# Mutating a minibinder against the terminase small subunit

The target is the terminase small subunit from Caudoviricetes.

Target sequence: MSEVERQLKALDAQLDASRVHVSLRDAVLRLQKNRDFIKVINEQFLVHECARYVHCSADPALDPASRADALAIAQAAGHLKRFLSVMVTMGNHAESQIPDIEREKDDIRSQEADD

Starting binder: DDDEKDRRLIRLLFKRVKRRRDEAISLFIRGGLEDDEEAVKSLESLMSLIGEFEKLIESGAPVEEISDLTEEIIAAIDSLYPEFFYLR

Backbone model:
């Protein structure tokens, strides 16, 4: 395999990886418009349950292990929210890179044709 | 002229490495990672590897060797992106 073919194959792999991130972003954006996801995840879990477990984590009537579990559950809500936000950000970034990767492929192809 | 084709490919590889370097630096800054010791170490290691790449080009290394280091640099950058997006 020539060095040119090797580099074009590497750039195709980058395009495929970028398209995976774009697909994950689009899936998250569809979930964010789904009424059941909004109700169960965005409202119930991320807001209402998170707030309740934060209160539980400071409740002196609970034993220390129960307070620690409550804090972990509340933190899981934060981690999920961050994960969803990161998937959108990574997809937006990947989408912006696709034209650059395609241009790099075109540059290499043009260099081959210029003998 | 095989030497001319090799020089053109090397210029394109250098252009690609520079674009990806600038991208990685931009993501590092936007992520506010300046106070994250592990992220700083990762970025410093990447810059050192790119410095090695520049030295190979200046020394006239064969295109195969420059291509090998290009792939190593791109793989290193790709492995940092989940870290840069998640560690904040």
């Amino acid at each position: 395999m020539s060095e040119v073919e090797r580099q074009l194959k590497a750039l195709d792999a980058q395009l495929d990886a970028s398209r995976v991130h774009v697909s994950l972003r689009d899936a998250v954006l569809r979930l964010q418009k789904n009424r059941d996801f909004i109700k169960v995840i965005n409202e119930q879990f991320l807001v209402h349950e998170c707030a309740r477990y934060v209160h539980c984590s400071a409740d002196p009537a609970l034993d220390p292990a129960s307070r620690a579990d409550a804090l972990a559950i509340a933190q899981a809500a934060g981690h999920l929210k961050r994960f969803l936000s990161v998937m959108v950000t990574m997809g937006n970034h990947a989408e912006s890179q696709i034209p650059d990767i395609e241009r790099e492929k075109d540059d290499i192809r043009s260099q081959e044709a210029d003998d | 002229d095989d030497d001319e084709k090799d020089r053109r490919l090397i210029r394109l590889l250098f252009k690609r490495v520079k674009r990806r370097r600038d991208e990685a630096i931009s993501l590092f800054i936007r992520g506010g990672l300046e106070d994250d010791e592990e992220a700083v170490k990762s970025l410093e290691s990447l810059m050192s590897l790119i410095g090695e790449f520049e030295k190979l080009i200046e020394s006239g290394a064969p295109v195969e060797e420059i291509s090998d280091l290009t792939e190593e640099i791109i793989a290193a950058i790709d492995s940092l992106y989940p870290e840069f997006f998640y560690l904040r």

All structures here are computed, and the effect of each mutation is inferred from those predictions rather than measured.

## 1. Position 74

How does p.Ile74Met, in the binder's third helix, compare with the starting design?

Prediction: It ranks higher and becomes the incumbent, the best design so far. Ile74 only grazes target Gln14, and methionine makes no lasting contact. Binder Arg16 and Glu23 also lose hydrogen bonds to target Gln7 and Gln97, respectively, so the contacts do not explain the gain.

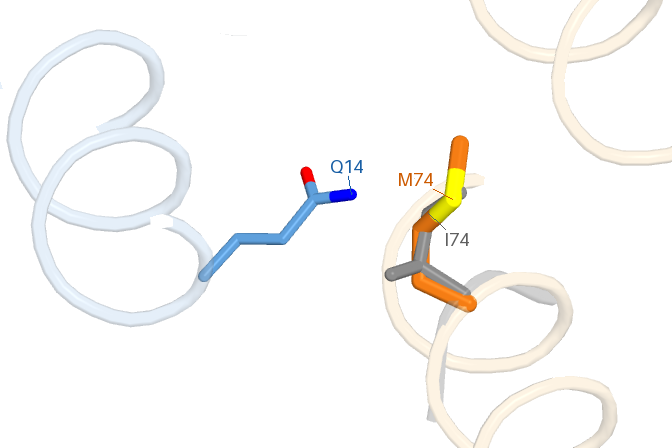
The p.Ile74Met site beside target Gln14, with the old side chain gray, the new one orange and target residues blue. Here and below, any dashes link polar atoms that lie close in one sampled model; only those that persist from model to model count as bonds in the text.

## 2. Positions 64 and 88

What does p.Glu64His/p.Arg88Lys do to the incumbent?

Prediction: The candidate ranks about level and is not kept. Histidine removes a negative charge near target Glu3 but only brushes that residue and Arg6. In the binder's terminal loop, Lys88 loses arginine's faint contact with target Arg82. Neither builds a substantial contact.

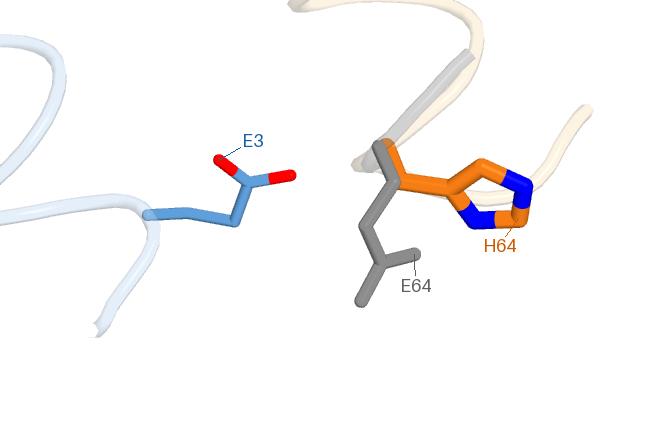
The p.Glu64His site with target Glu3.

## 3. Positions 64 and 86

How does p.Glu64Lys/p.Tyr86Trp fare?

Prediction: It ranks higher, and both mutations carry forward. Lys64 replaces a like charge beside target Glu3 with an opposite one and packs against it, though it also approaches the positive Arg6. Trp86 gives up tyrosine's packing on target Val86 and Met87, merely skimming Arg82. The charge reversal is a plausible explanation, but neither mutation is tested alone.

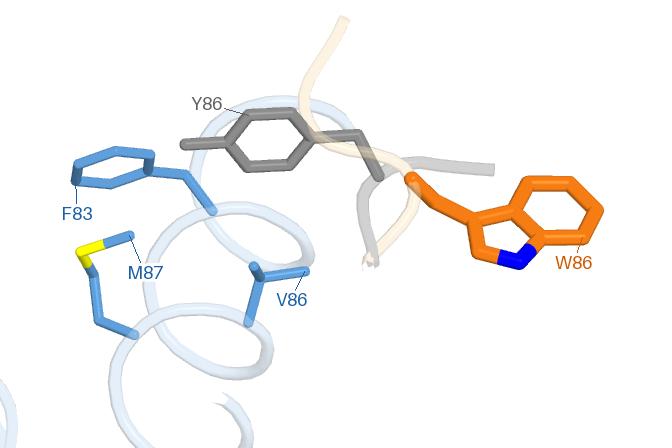
The p.Tyr86Trp site with target Phe83, Val86 and Met87.

## 4. Positions 45 and 81

Where does p.Ser45Gly/p.Tyr81Leu place?

Prediction: Its rank is essentially unchanged, so the incumbent stays. Position 45, in the second helix, has no steady target contact with either residue. Leu81, in the third, loses tyrosine's hydrogen bond and packing with target His93, which suggests that these contacts are dispensable.

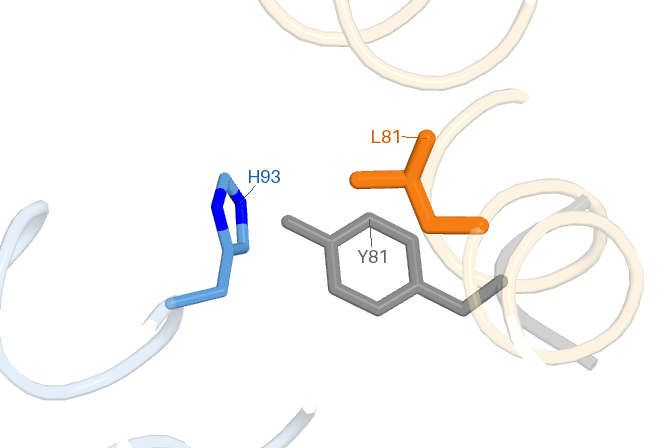
The p.Tyr81Leu site with target His93.

## 5. Positions 63, 71 and 81

What follows from p.Val63Ile/p.Glu71Leu/p.Tyr81Leu, all in the third helix?

Prediction: This candidate ranks higher and becomes the incumbent with all three mutations. The larger Ile63 packs against target Glu3, which valine only grazes. Leu71 trades a salt bridge to target Arg6 for packing on both Arg6 and Gln7, while Leu81 again lets go of His93. Binder Ser67 gains packing on Glu3 and hydrogen bonds to Gln7, and binder Lys15 loses its salt bridge to Asp107.

Charged and polar side chains have carbon stems that nonpolar residues can rest against. A closer fit here may explain the gain, though no single mutation can take the credit.

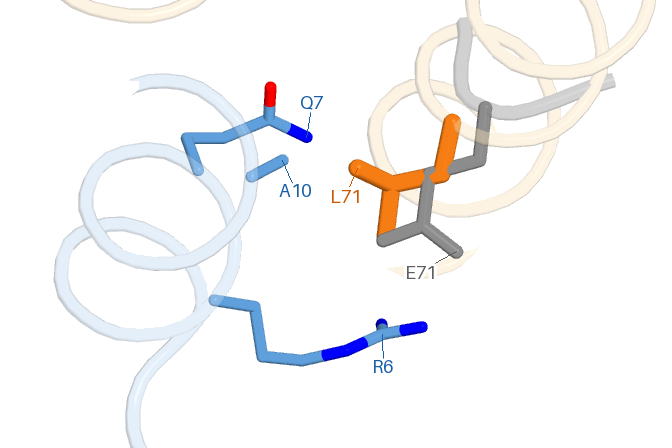
The p.Glu71Leu site with target Arg6, Gln7 and Ala10.

## 6. Positions 8, 19 and 64

How does p.Arg8Met/p.Arg19Leu/p.Lys64Ser compare?

Prediction: It ranks far lower and is discarded. Arg19, in the first helix, forms salt bridges with target Asp100 and Glu104 and a hydrogen bond with Gln97, whereas leucine scarcely reaches Glu104. Met8 still packs on target Gln111 but loses the salt bridge to Asp115, and Ser64 only brushes Glu3 and Arg6. Removing three positive charges probably suits these acidic surfaces poorly.

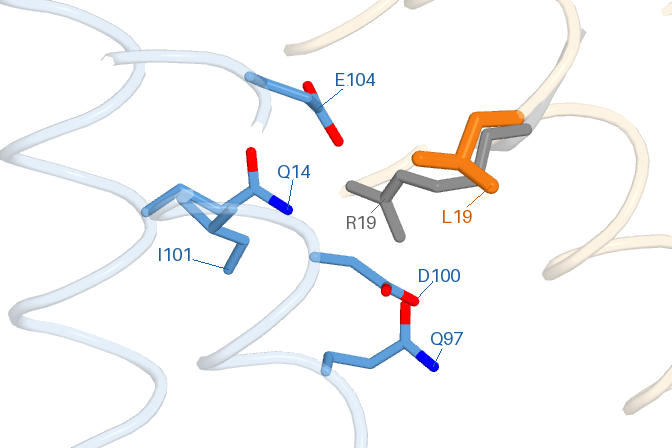
The p.Arg19Leu site with target Gln14, Gln97, Asp100, Ile101 and Glu104.

## 7. Positions 5, 9 and 87

What is the effect of p.Lys5Pro/p.Leu9Gln/p.Leu87Asp?

Prediction: The rank falls far below the incumbent's. Pro5 keeps a backbone hydrogen bond to target Gln111 but loses the salt bridge to Asp115, and proline can also strain a helix. Polar Gln9 replaces leucine's packing on target Glu3, Val4 and Ile108 with glancing contacts, while Asp87 loses a marginal contact with Arg82. Binder Ile63 and Lys64 also stop packing on Glu3, suggesting a wider loosening.

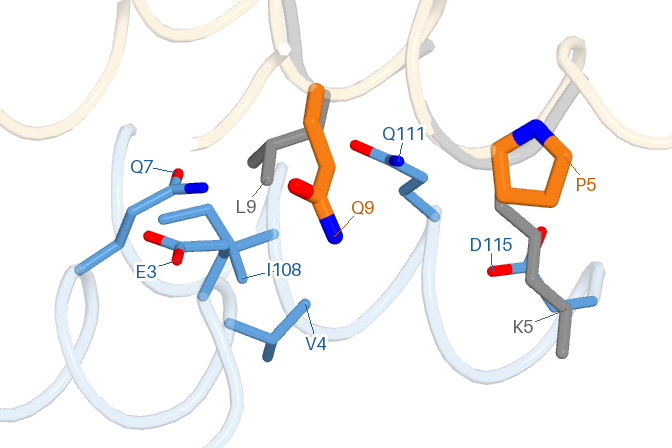
The p.Leu9Gln and p.Lys5Pro sites with target Glu3, Val4, Gln7, Ile108, Gln111 and Asp115.

## 8. Positions 12, 13 and 87

Where does p.Leu12Tyr/p.Leu13Ile/p.Leu87His land?

Prediction: It ranks far lower, with no reliable placement on the target. In the incumbent, Leu12 nestles against target Asp107, Ile108 and Gln111, Leu13 rests on Gln7, and Leu87 hardly meets Arg82. A bulky tyrosine or a differently branched isoleucine may disrupt the first helix's fit, but the cause is uncertain.

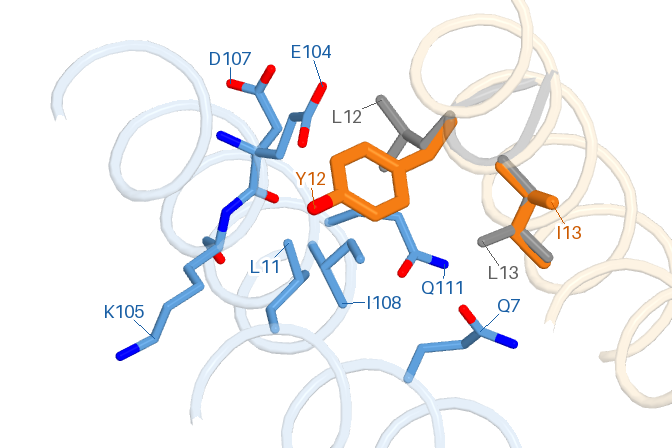
The p.Leu12Tyr and p.Leu13Ile sites laid onto the incumbent's pose, with target Gln7, Leu11, Glu104, Lys105, Asp107, Ile108 and Gln111.

## 9. Positions 19, 20 and 23

How does p.Arg19Tyr/p.Arg20Leu/p.Glu23Asp, all in the first helix, perform?

Prediction: The candidate ranks far lower, and its binding arrangement is unresolved. Tyrosine cannot supply Arg19's salt bridges. Aspartate is shorter than Glu23, which hydrogen-bonds to target His93 and packs on His93 and Gln97, so it may fall short. Arg20 has only a slight contact with target Gln14 to lose.

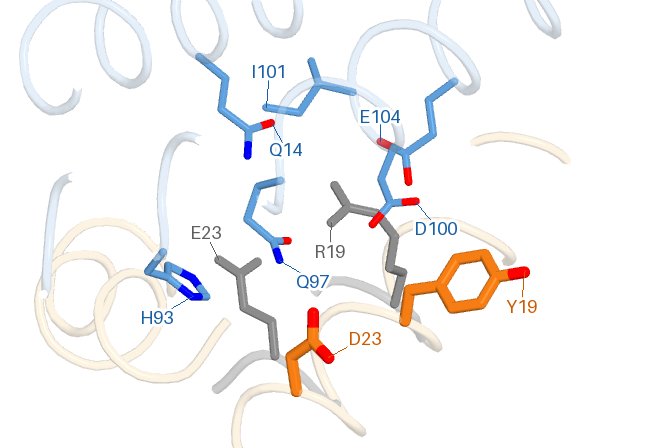
The p.Arg19Tyr and p.Glu23Asp sites laid onto the incumbent's pose, with target Gln14, His93, Gln97, Asp100, Ile101 and Glu104.

## 10. Positions 5, 9 and 19

What happens with p.Lys5Arg/p.Leu9Tyr/p.Arg19Trp?

Prediction: It ranks far below the incumbent. Arg5 preserves lysine's contacts, and Tyr9 keeps target Glu3 and Val4 but loses Ile108. Trp19 packs on target Asp100, Ile101 and Glu104 without arginine's salt bridges or its hydrogen bond to Gln97. Bulk seems a poor substitute for charge, although position 9 may contribute too.

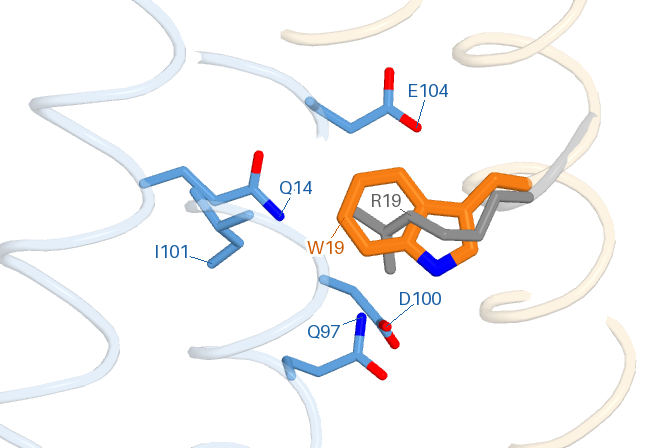
The p.Arg19Trp site with target Gln14, Gln97, Asp100, Ile101 and Glu104.

## 11. Position 87

How does p.Leu87Gln, in the terminal loop, compare?

Prediction: It ranks about the same and is not adopted. A glancing contact with target Arg82 becomes a backbone hydrogen bond. At this probably flexible edge, an extra bond seems to add little.

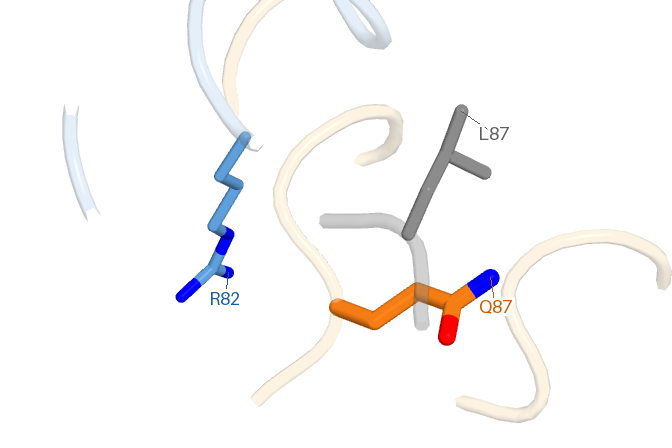
The p.Leu87Gln site with target Arg82, the old binder laid onto the new pose.

## 12. Position 19

What does p.Arg19Leu do on its own?

Prediction: It ranks far lower. Leucine packs on target Glu104 but loses both salt bridges and the hydrogen bond to Gln97. Binder Lys15 regains its salt bridge to Asp107, while binder Lys5 and Arg8 lose contacts with Asp115. This mutation alone suffices for a large drop, probably because the acidic patch needs a long, positive partner.

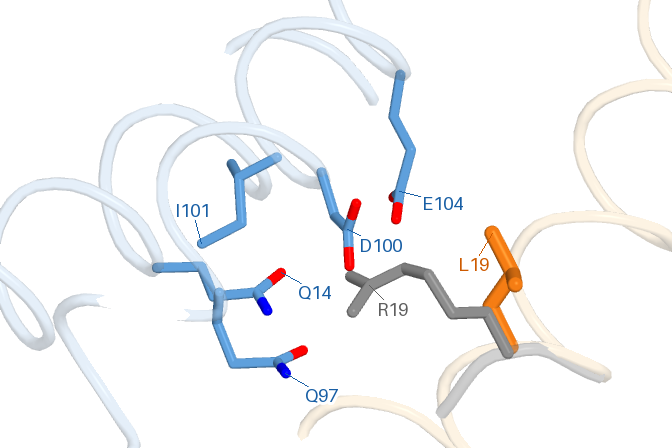
The p.Arg19Leu site with target Gln14, Gln97, Asp100, Ile101 and Glu104.

## 13. Position 9

Where does p.Leu9Ile place?

Prediction: The rank holds about even, and leucine stays. Isoleucine keeps the packing on target Val4 but not on Glu3 or Ile108, while binder Arg8 gains a hydrogen bond to Gln111. The position appears to tolerate a similarly sized nonpolar side chain.

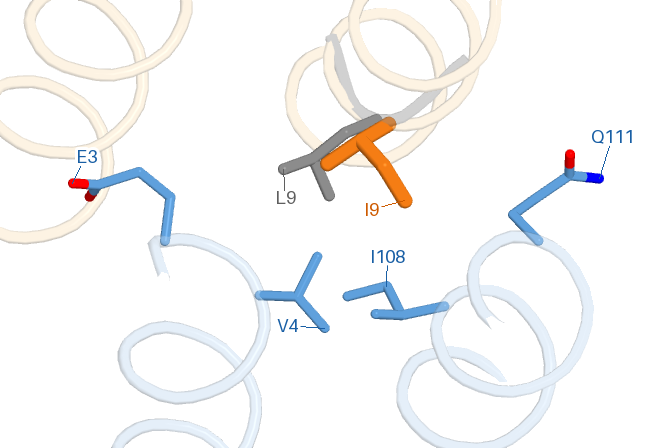
The p.Leu9Ile site with target Glu3, Val4, Ile108 and Gln111.

## 14. Positions 15 and 19

How does p.Lys15Ser/p.Arg19Leu fare?

Prediction: It ranks far lower and yields no trustworthy pose. Lys15 only grazes target Asp107 in the incumbent, but forms a salt bridge with it when Arg19 alone is replaced. Serine may remove that fallback, though losing Arg19 already accounts for a large drop.

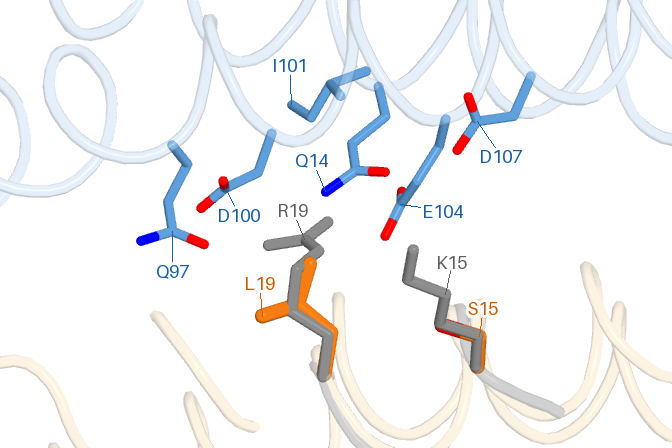
The p.Arg19Leu and p.Lys15Ser sites laid onto the incumbent's pose, with target Gln14, Gln97, Asp100, Ile101, Glu104 and Asp107.

## 15. Positions 8, 12 and 20

What results from p.Arg8Gln/p.Leu12Val/p.Arg20Lys?

Prediction: The candidate ranks lower and is set aside. Neutral Gln8 keeps packing on target Gln111 but loses the salt bridge to Asp115. The shorter Val12 holds Asp107 and Ile108 but misses Gln111, and Lys20 skims Gln14 as arginine does. Lost charge, lost reach or both may be responsible.

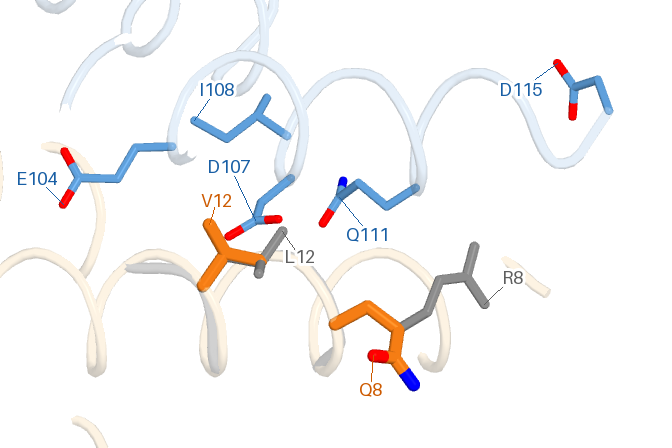
The p.Leu12Val and p.Arg8Gln sites with target Glu104, Asp107, Ile108, Gln111 and Asp115.

## 16. Positions 27 and 85

How does p.Leu27Tyr/p.Phe85Met compare?

Prediction: It ranks lower, leaving the incumbent in place. Tyr27, in the first helix, adds a hydrogen bond to target His93. In the loop, Met85 retains only Met90 of the Thr89, Met90 and His93 surface that phenylalanine covers. Binder Leu9 and Arg19 also lose some packing. The lost contacts may outweigh the new bond.

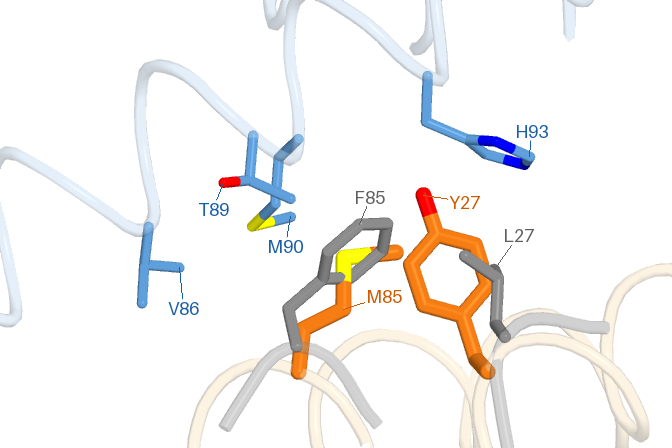
The p.Phe85Met and p.Leu27Tyr sites with target Val86, Thr89, Met90 and His93.

## What this target wants from a binder

The best design is candidate 5, which carries p.Val63Ile/p.Glu64Lys/p.Glu71Leu/p.Ile74Met/p.Tyr81Leu/p.Tyr86Trp. It ranks far higher than the start, and its predicted interface is confident.

Final binder: DDDEKDRRLIRLLFKRVKRRRDEAISLFIRGGLEDDEEAVKSLESLMSLIGEFEKLIESGAPIKEISDLTLEIMAAIDSLLPEFFWLR

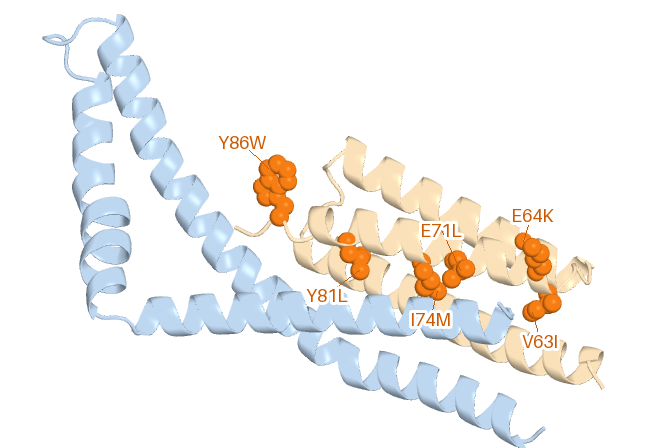
The final complex, with the target pale blue, the binder pale orange and the changed side chains as orange spheres.

The predictions favor a first helix that meets the target's acidic residues with positive charge. Arg19, facing target Asp100 and Glu104, has the clearest support. Binder Lys5 and Arg8 pair with Asp115, and Arg16, never mutated, pairs with Glu104. Between them, medium-sized nonpolar side chains suit positions 9, 12 and 13. Binder Glu23, Leu27 and the aromatic Phe85 cover the surface around target His93.

On the third helix, the favored combination is nonpolar Ile63 and Leu71 with positive Lys64 and hydrogen-bonding Ser67, set against target Glu3, Arg6 and Gln7.

Above all, the predictions argue against replacing Arg19 with a nonpolar or aromatic residue. Less certainly, since these mutations come in groups, they disfavor removing charge at 5 or 8, resizing Leu12, making position 9 polar, or giving up the ring at 85.